A valine sat where a proline-rich loop ran into a strand, offering both its backbone and its side chain to the starting nanobody. It belonged to the target, a Sphingomonas protein containing an anti-sigma K factor RskA C-terminal domain. Every structure here was modeled, and every effect on binding is a prediction, never a measurement.

The target sequence: MLVAALGTEKPVPAVFEPATGRLRLAGSPAVAAGRVAQLWVIGGDATPHALGLLGDGDNALVLTGVDAARLVAGATLAVSDEPPGGSPQSTPTGPVVATGALRAV

The starting nanobody, numbered sequentially along the chain rather than by an antibody scheme: QVQLQESGGGLVQSGGSLRLSCAASRNISDFNRIGWYRQAPGNQRELVASIIGGILEAYVDSVKGRFTISRDIAENTVYLQMNSLNPEDTAVYYCKGKIYEDGGYYEYWGKGTQVTVSS

Co-folded model of the target and the binder:
């Protein structure tokens, strides 16, 4: 099990189960009206890789292959505020509103 | 028109420290990504560290735990604190900024500052 707390003031707990590729968030960091929250992972290549868009309330994603392999202890999860449909680039284009490092439990 | 100016390079013994500065001619809060690349002789320019979306610090594995990127909005400057330097860190270090505006993605490079780590 890997866990992260996304943000500081109202942290969103995230739990990743490597054996199944399931990533669960208990909520979603706030973004501006008309925008969407997008989840990224950043590891040893210092490059953000998109994991998916977040909806209101709790979120569950099933990660496979290279995406799942990037979720290791010490990697960082980040959420950015993006246009509808997500970033038009391979990297965040809006402000990053929450981050949290993954750790083993 | 954006200008990035690096400073703080020099010669340092192995195990030593240096702090690089990158002064920007534009508000550093305008950059979607700003950070540092380096190029050793005979190699391609490679990413070292960056700040993404204002608050996300990203580091390549070879410098993680030794280098710290930061910014000072009031001084309009991005810093790279480099500790525990070794000869493999010898390179020209470049500041790079990216701005996404007016439907375009614009990249700006500084001229570089030499870092030399003696054994």
């Amino acid at each position: 099990m890997l866990v992260a707390a996304l943000g500081t003031e109202k942290p969103v707990p995230a739990v990743f189960e490597p054996a199944t590729g399931r990533l669960r968030l208990a909520g979603s960091p706030a973004v501006a009206a008309g925008r969407v929250a997008q989840l990224w992972v950043i590891g040893g290549d210092a490059t953000p890789h998109a994991l998916g868009l977040l909806g209101d309330g709790d979120n569950a994603l099933v990660l496979t292959g290279v995406d799942a392999a990037r979720l290791v202890a010490g990697a960082t999860l980040a959420v950015s505020d993006e246009p509808p449909g997500g970033s038009p680039q391979s990297t965040p284009t809006g402000p990053v509103v929450a981050t949290g490092a993954l750790r083993a439990v | 028109q954006v200008q990035l100016q690096e400073s703080g390079g020099g010669l340092v013994q192995s195990g030593g420290s240096l702090r690089l500065s990158c002064a920007a001619s534009r508000n550093i809060s305008d950059f979607n990504r700003i950070g540092w690349y380096r190029q050793a002789p005979g190699n391609q320019r490679e990413l070292v560290a960056s700040i993404i979306g204002g608050i996300l610090e990203a580091y390549v594995d070879s410098v993680k735990g030794r280098f710290t990127i930061s910014r000072d909005i009031a001084e309009n400057t991005v810093y790279l604190q480099m500790n525990s330097l070794n000869p493999e860190d010898t390179a020209v270090y470049y500041c790079k900024g990216k701005i996404y505006e007016d439907g375009g993605y614009y990249e700006y490079w500084g001229k570089g500052t030499q870092v030399t780590v003696s054994s």

That valine was V96. The binder's CDR2 lay against it and the neighboring strands, CDR1 and CDR3 reached the target loop from P88 to T93, and framework residues L47 and D61 met target A46 and G44, respectively. Each variant was made from the best design so far, the parent sequence, and compared with it.

It seemed that N32M+I55F+L56R left predicted affinity far lower. Binder N32 had hydrogen-bonded to the backbone of target T93, while I55 and L56 covered V96 and T99, with L56 also reaching I42 and A78. The variant had no reliable pose. Arginine plausibly suited that largely nonpolar patch poorly, but any of the three mutations could have been responsible.

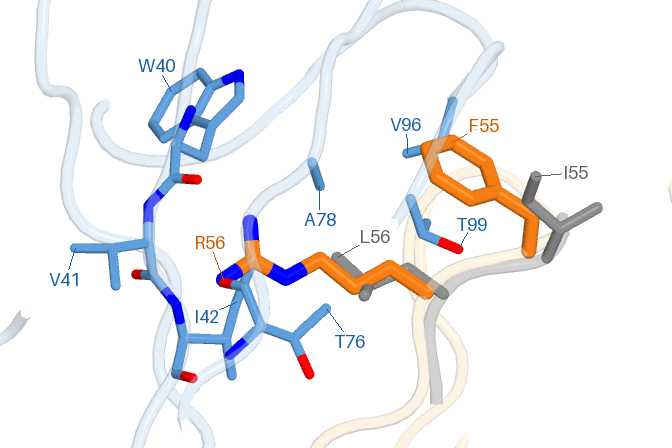
I55F and L56R laid onto the parent pose near target I42, A78, V96 and T99, with old side chains gray, new ones orange and target residues blue. Dashes in these pictures mark polar contacts in a single prediction; a bond that most other predictions lack is treated as absent in the text.

Swapped into the parent sequence, I52K+L56I+Y100T severely impaired modeled binding. Binder I52 had rested on target P48 and P92, and Y100 on P88, Q89 and T93. A charge between prolines, a shifted branch point at 56 and a lost aromatic ring were all possible liabilities, and no dependable pose emerged to distinguish them.

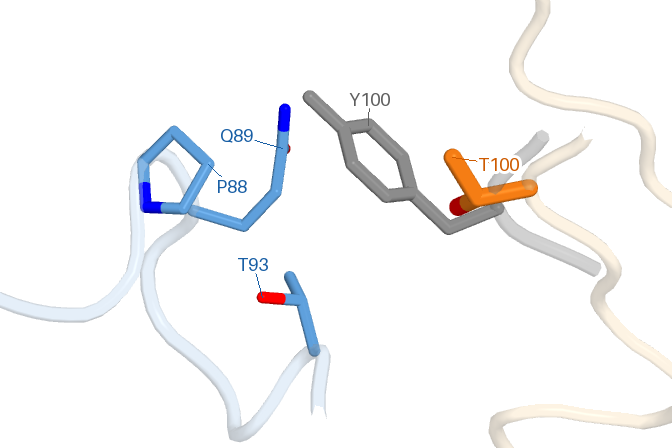
Y100T laid onto the parent pose beside target P88, Q89 and T93.

For N32L+G53L+I55T, the predicted change in binding was a large decrease. Binder G53 had made a backbone-to-backbone hydrogen bond with target V96. This variant put bulk at that close approach, removed the amide at 32 and shortened the side chain at 55, and it could not be placed with confidence.

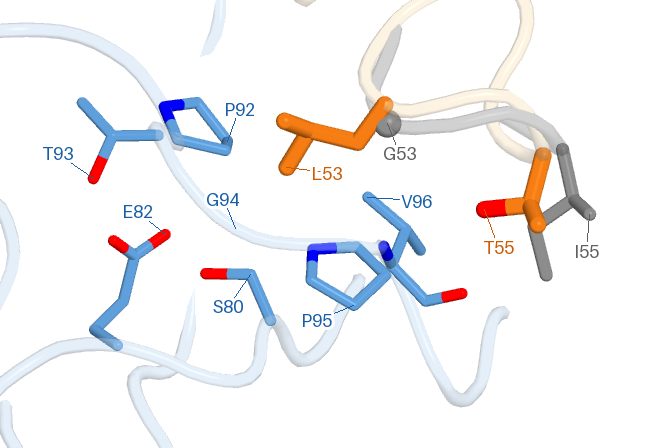
G53L and I55T laid onto the parent pose near target P92, G94, P95 and V96.

The model estimated that Y59Q greatly diminished binding. Binder Y59, in CDR2, had only grazed target G43, G44 and A46, so its contacts hardly explained the loss of a credible pose. The ring may have supported the binder's own structure.

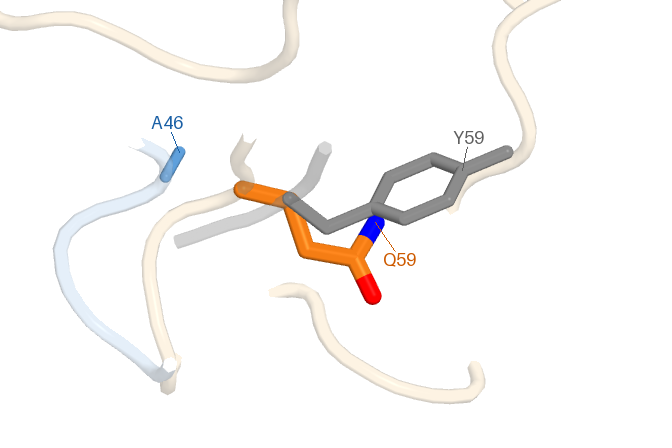
Y59Q laid onto the parent pose next to target A46.

Calculations on G53L alone suggested much poorer binding, with no well-defined complex. Glycine has no side chain and can adopt backbone angles that other residues find costly. Leucine probably either crowded the target or distorted the turn that presented the binder's backbone to V96.

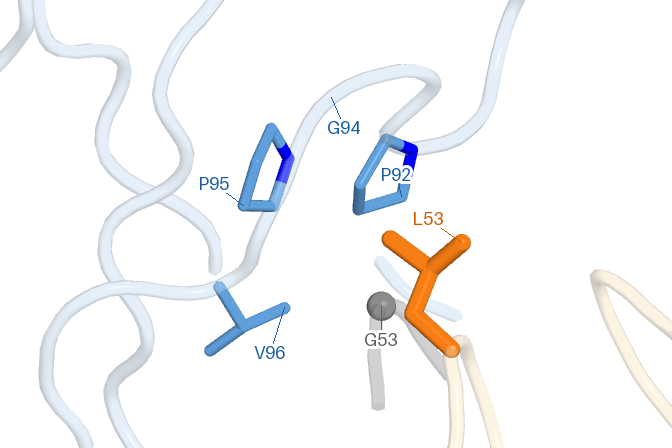
G53L near target P92, G94, P95 and V96.

With I52L+L56N+Y105H, the complex was expected to form far less readily. These mutations reshaped the binder's contact with target P48 and P92, put a polar amide where leucine had met I42 and A78, and replaced the tyrosine lying on T91. The pose became uncertain, and the three effects could not be separated.

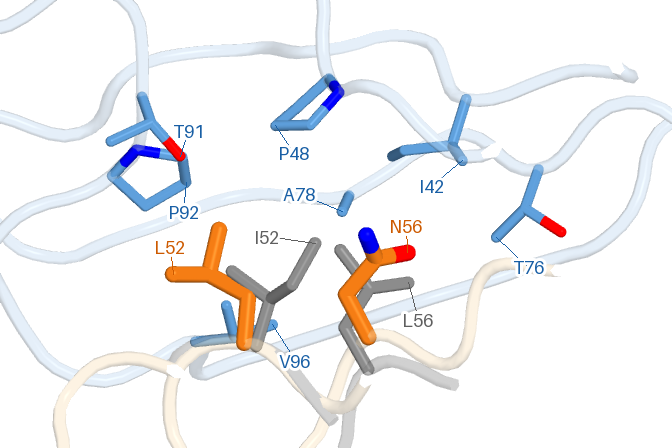
I52L and L56N laid onto the parent pose near target I42, P48, A78, P92 and V96.

G53A appeared to leave predicted affinity much lower. Even a single added methyl group left no trustworthy pose. Taken with the leucine result, this implied that the binder's hydrogen bond to target V96 needed the small size or the backbone freedom of glycine.

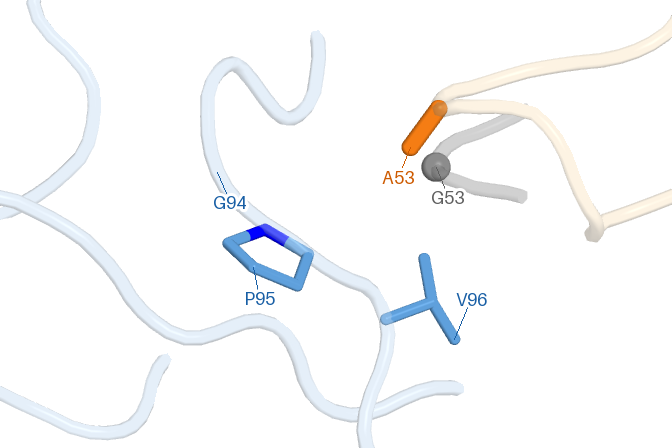
G53A beside target G94, P95 and V96.

Introduced into the parent sequence, R33T boosted modeled binding. Binder R33, in CDR1, had hydrogen-bonded to the backbone of target A46, whereas threonine made no persistent target contact. The lost bond could not explain a gain, though a long, flexible, charged side chain may have cost more to confine than the bond repaid. R33T was carried forward.

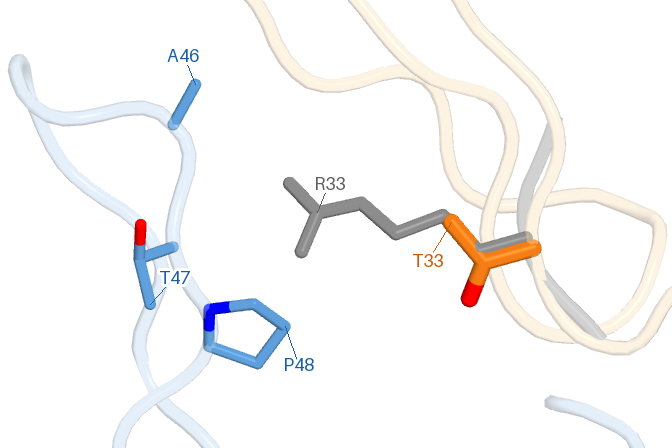
R33T near target A46, T47 and P48.

The computed effect of N32S+G53L+I55M was a steep fall in binding. Serine shortened the binder side chain that bonded to target T93, and methionine replaced the isoleucine on V96. No convincing pose remained. G53L had done as much alone in the earlier parent, so little could be learned about its companions.

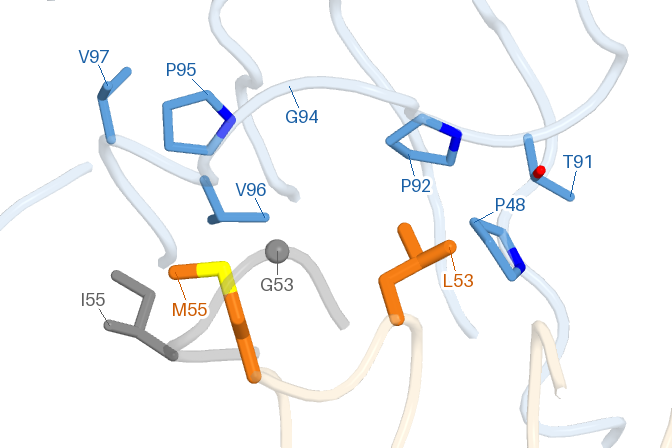
I55M and G53L near target P92, G94, P95, V96 and V97.

Y105D was estimated to weaken binding sharply. In this parent, binder Y105 in CDR3 lay against target Q89, and with aspartate the complex could not be placed reliably. A short, charged side chain was presumably a poor substitute for a broad ring against that loop.

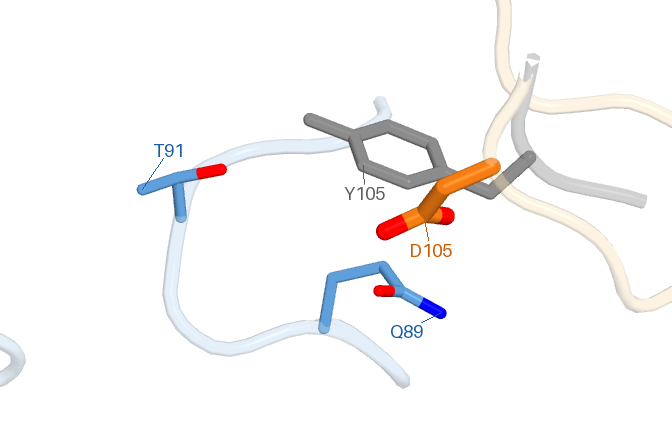
Y105D laid onto the parent pose near target Q89 and T91.

Modeling G103D suggested essentially unchanged binding. Neither glycine nor aspartate at this CDR3 position kept a lasting contact with the target, so the new charge probably stayed in solvent. The parent sequence kept G103.

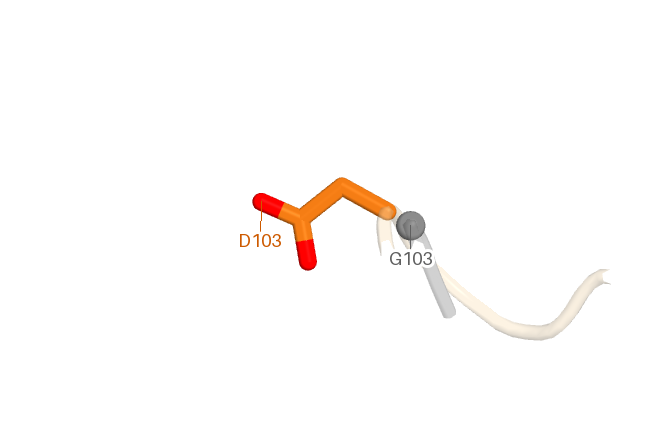
G103D, with no target residue close enough to be drawn.

With N32T, the complex was predicted to form about as readily as before. The asparagine's hydrogen bond to the backbone of target T93 gave way to threonine packing against the same residue. In this parent the exchange was apparently even, and it was not kept.

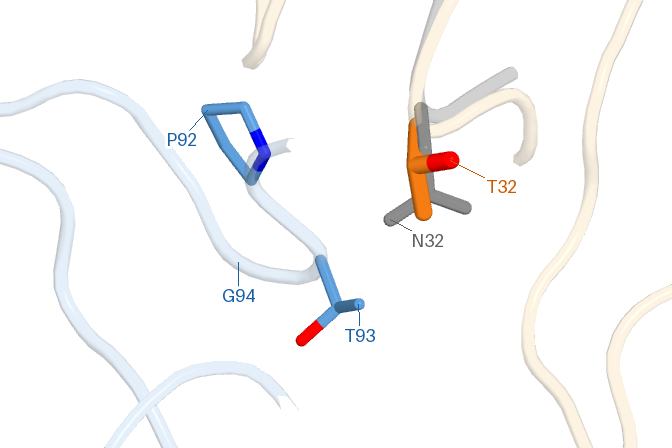
N32T beside target P92, T93 and G94.

It seemed that I55L left predicted affinity about where it was. Binder leucine lay on target V96 just as isoleucine had, suggesting that a similarly sized aliphatic side chain could serve despite different branching. The parent sequence retained I55.

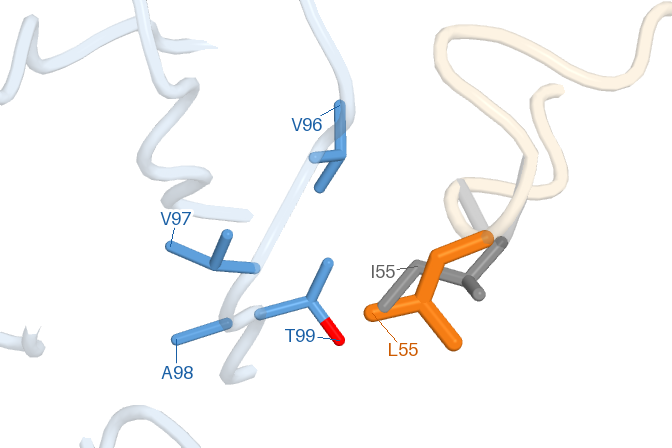
I55L beside target V96, V97, A98 and T99.

Placed in the parent sequence, S50G+L56S+Y59H badly impaired computed binding. Binder S50 and Y59 had only brushed the target around A46, while L56 had spanned I42, A78, V96 and T99. Serine could hardly cover that patch, but position 59 had already proved sensitive alone, so the lack of a settled pose had more than one possible cause.

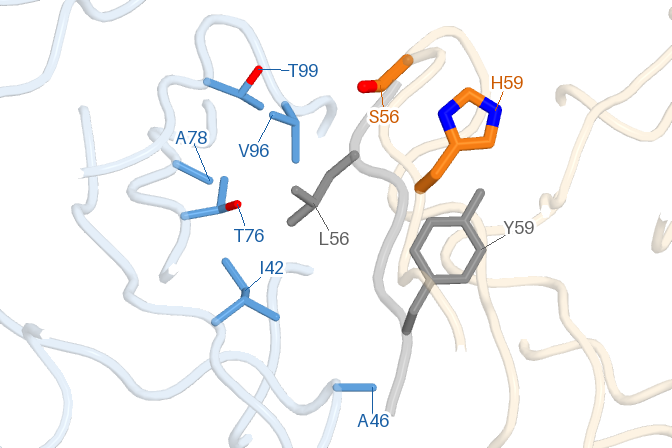
L56S and Y59H laid onto the parent pose near target I42, A46, A78, V96 and T99.

For Y105F, the predicted change in binding was an increase. Phenylalanine kept the packing against target Q89, and the backbone of binder G103 gained a hydrogen bond to that glutamine. Together with the aspartate result, this suggested that the ring was the useful part, and that dropping the hydroxyl let CDR3 settle more favorably. Y105F joined R33T in the parent sequence.

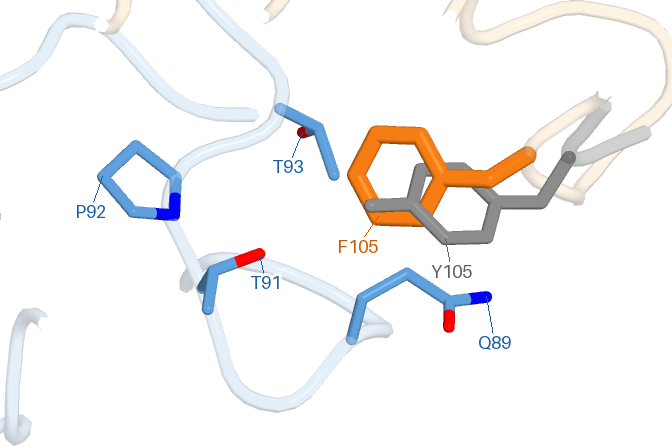
Y105F near target Q89, T91, P92 and T93.

The model estimated that N32D+G53L+Y59S greatly reduced binding. Binder N32 by then bonded to the backbones of both P92 and T93 on the target, and aspartate lacked its hydrogen-bond donor. The variant also disturbed two positions already sensitive to single mutations, so its unresolved pose could not be blamed on any one change.

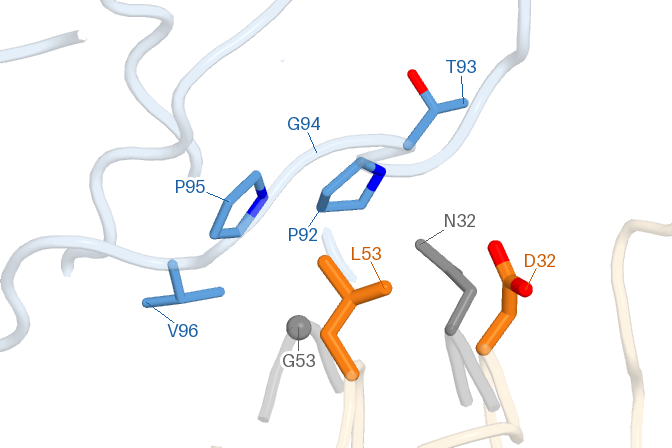
G53L and N32D near target P92, T93, G94, P95 and V96.

Calculations on Y100W+E101G+G104K suggested better binding. In this parent, binder Y100 had lain on target Q89 and T93, and tryptophan extended that contact to P88. Position 101 had no stable target contact before or after, lysine at 104 lost the glycine's light touch on Q89, and the G103 hydrogen bond disappeared. A larger ring against proline was an attractive explanation, but altered charge and flexibility in CDR3 could also have contributed. All three mutations were carried forward.

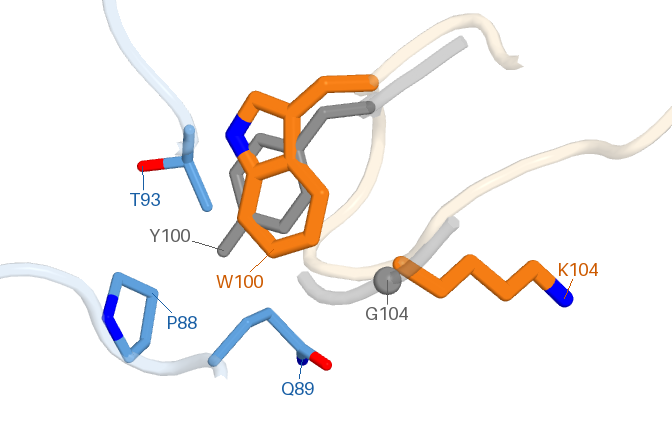
Y100W and G104K near target P88, Q89 and T93.

With I55W, the complex was expected to form much less readily. Binder I55 had sat against target V96 and T99, and tryptophan yielded no secure pose. Since leucine had been tolerated earlier, the indole was probably too large or too rigid for this spot.

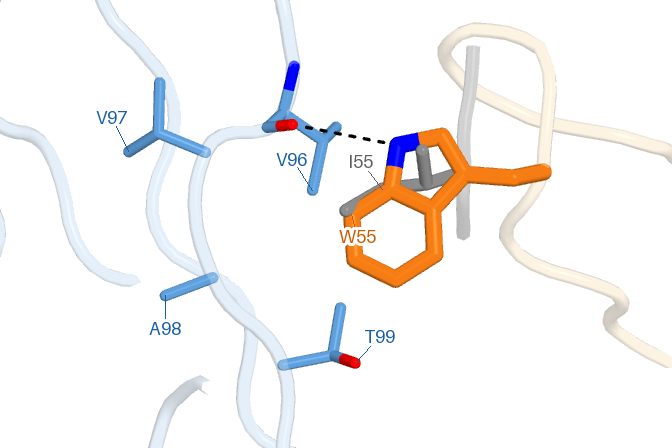
I55W beside target V96, V97, A98 and T99.

N32T, tried in this newer parent sequence, appeared to leave predicted affinity far lower, and the pose became unreliable. When the same mutation had been neutral, binder N32 had bonded only to the backbone of target T93, but here it also engaged P92. The remodeled interface may have depended more on the asparagine, although the contacts could not establish that. N32 stayed.

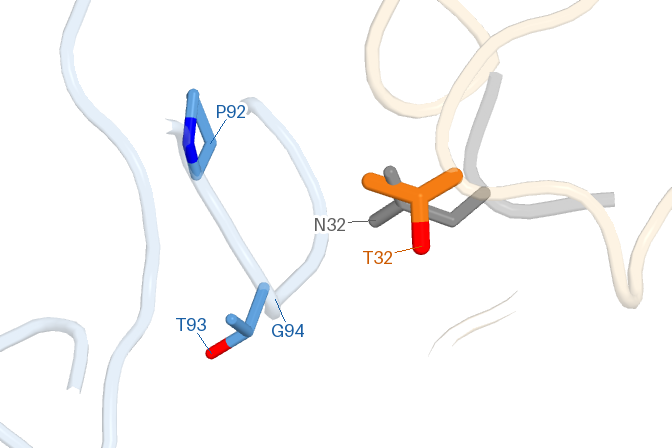
N32T near target P92, T93 and G94.

The best design overall carried R33T+Y100W+E101G+G104K+Y105F: QVQLQESGGGLVQSGGSLRLSCAASRNISDFNTIGWYRQAPGNQRELVASIIGGILEAYVDSVKGRFTISRDIAENTVYLQMNSLNPEDTAVYYCKGKIWGDGKFYEYWGKGTQVTVSS

It was predicted to bind far better than the starting nanobody, and its interface was modeled with confidence. CDR2 was unchanged in sequence, and framework K64 also hydrogen-bonded to the backbone of target G74.

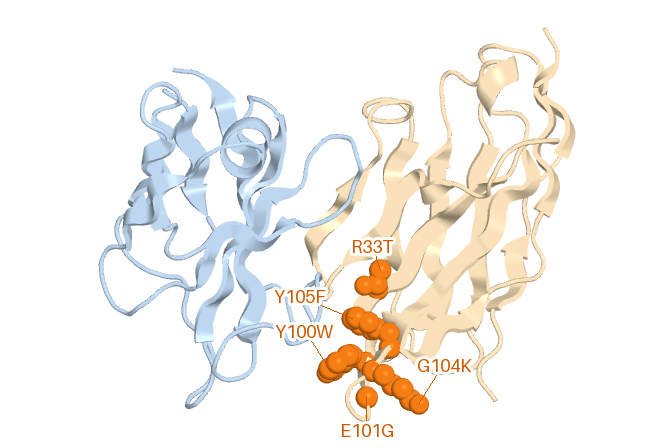
The whole final complex, with the target pale blue, the binder pale orange and the side chains that differ from the start shown as orange spheres.

For this target, the predictions favored a close-fitting, aliphatic CDR2. That meant glycine at binder position 53 for the backbone bond to target V96, and isoleucine or leucine at 55. I52 on target P48 and P92, and L56 across I42, A78, V96 and T99, also looked worth keeping, although neither was ever mutated alone. Along the target's proline-rich loop, the predictions favored asparagine at binder 32 for the P92 and T93 backbones, phenylalanine at 105 against Q89, and an aromatic ring at 100, where tryptophan came in alongside G101 and K104. Binder L47, A58 and D61 held the target's G44 to A46 stretch but were never varied.

The predictions argued against adding a side chain at binder 53, tryptophan-sized bulk at 55, aspartate at 105, and replacing Y59 despite its slight contact. They also preferred threonine to arginine at 33, even at the cost of a hydrogen bond to the target.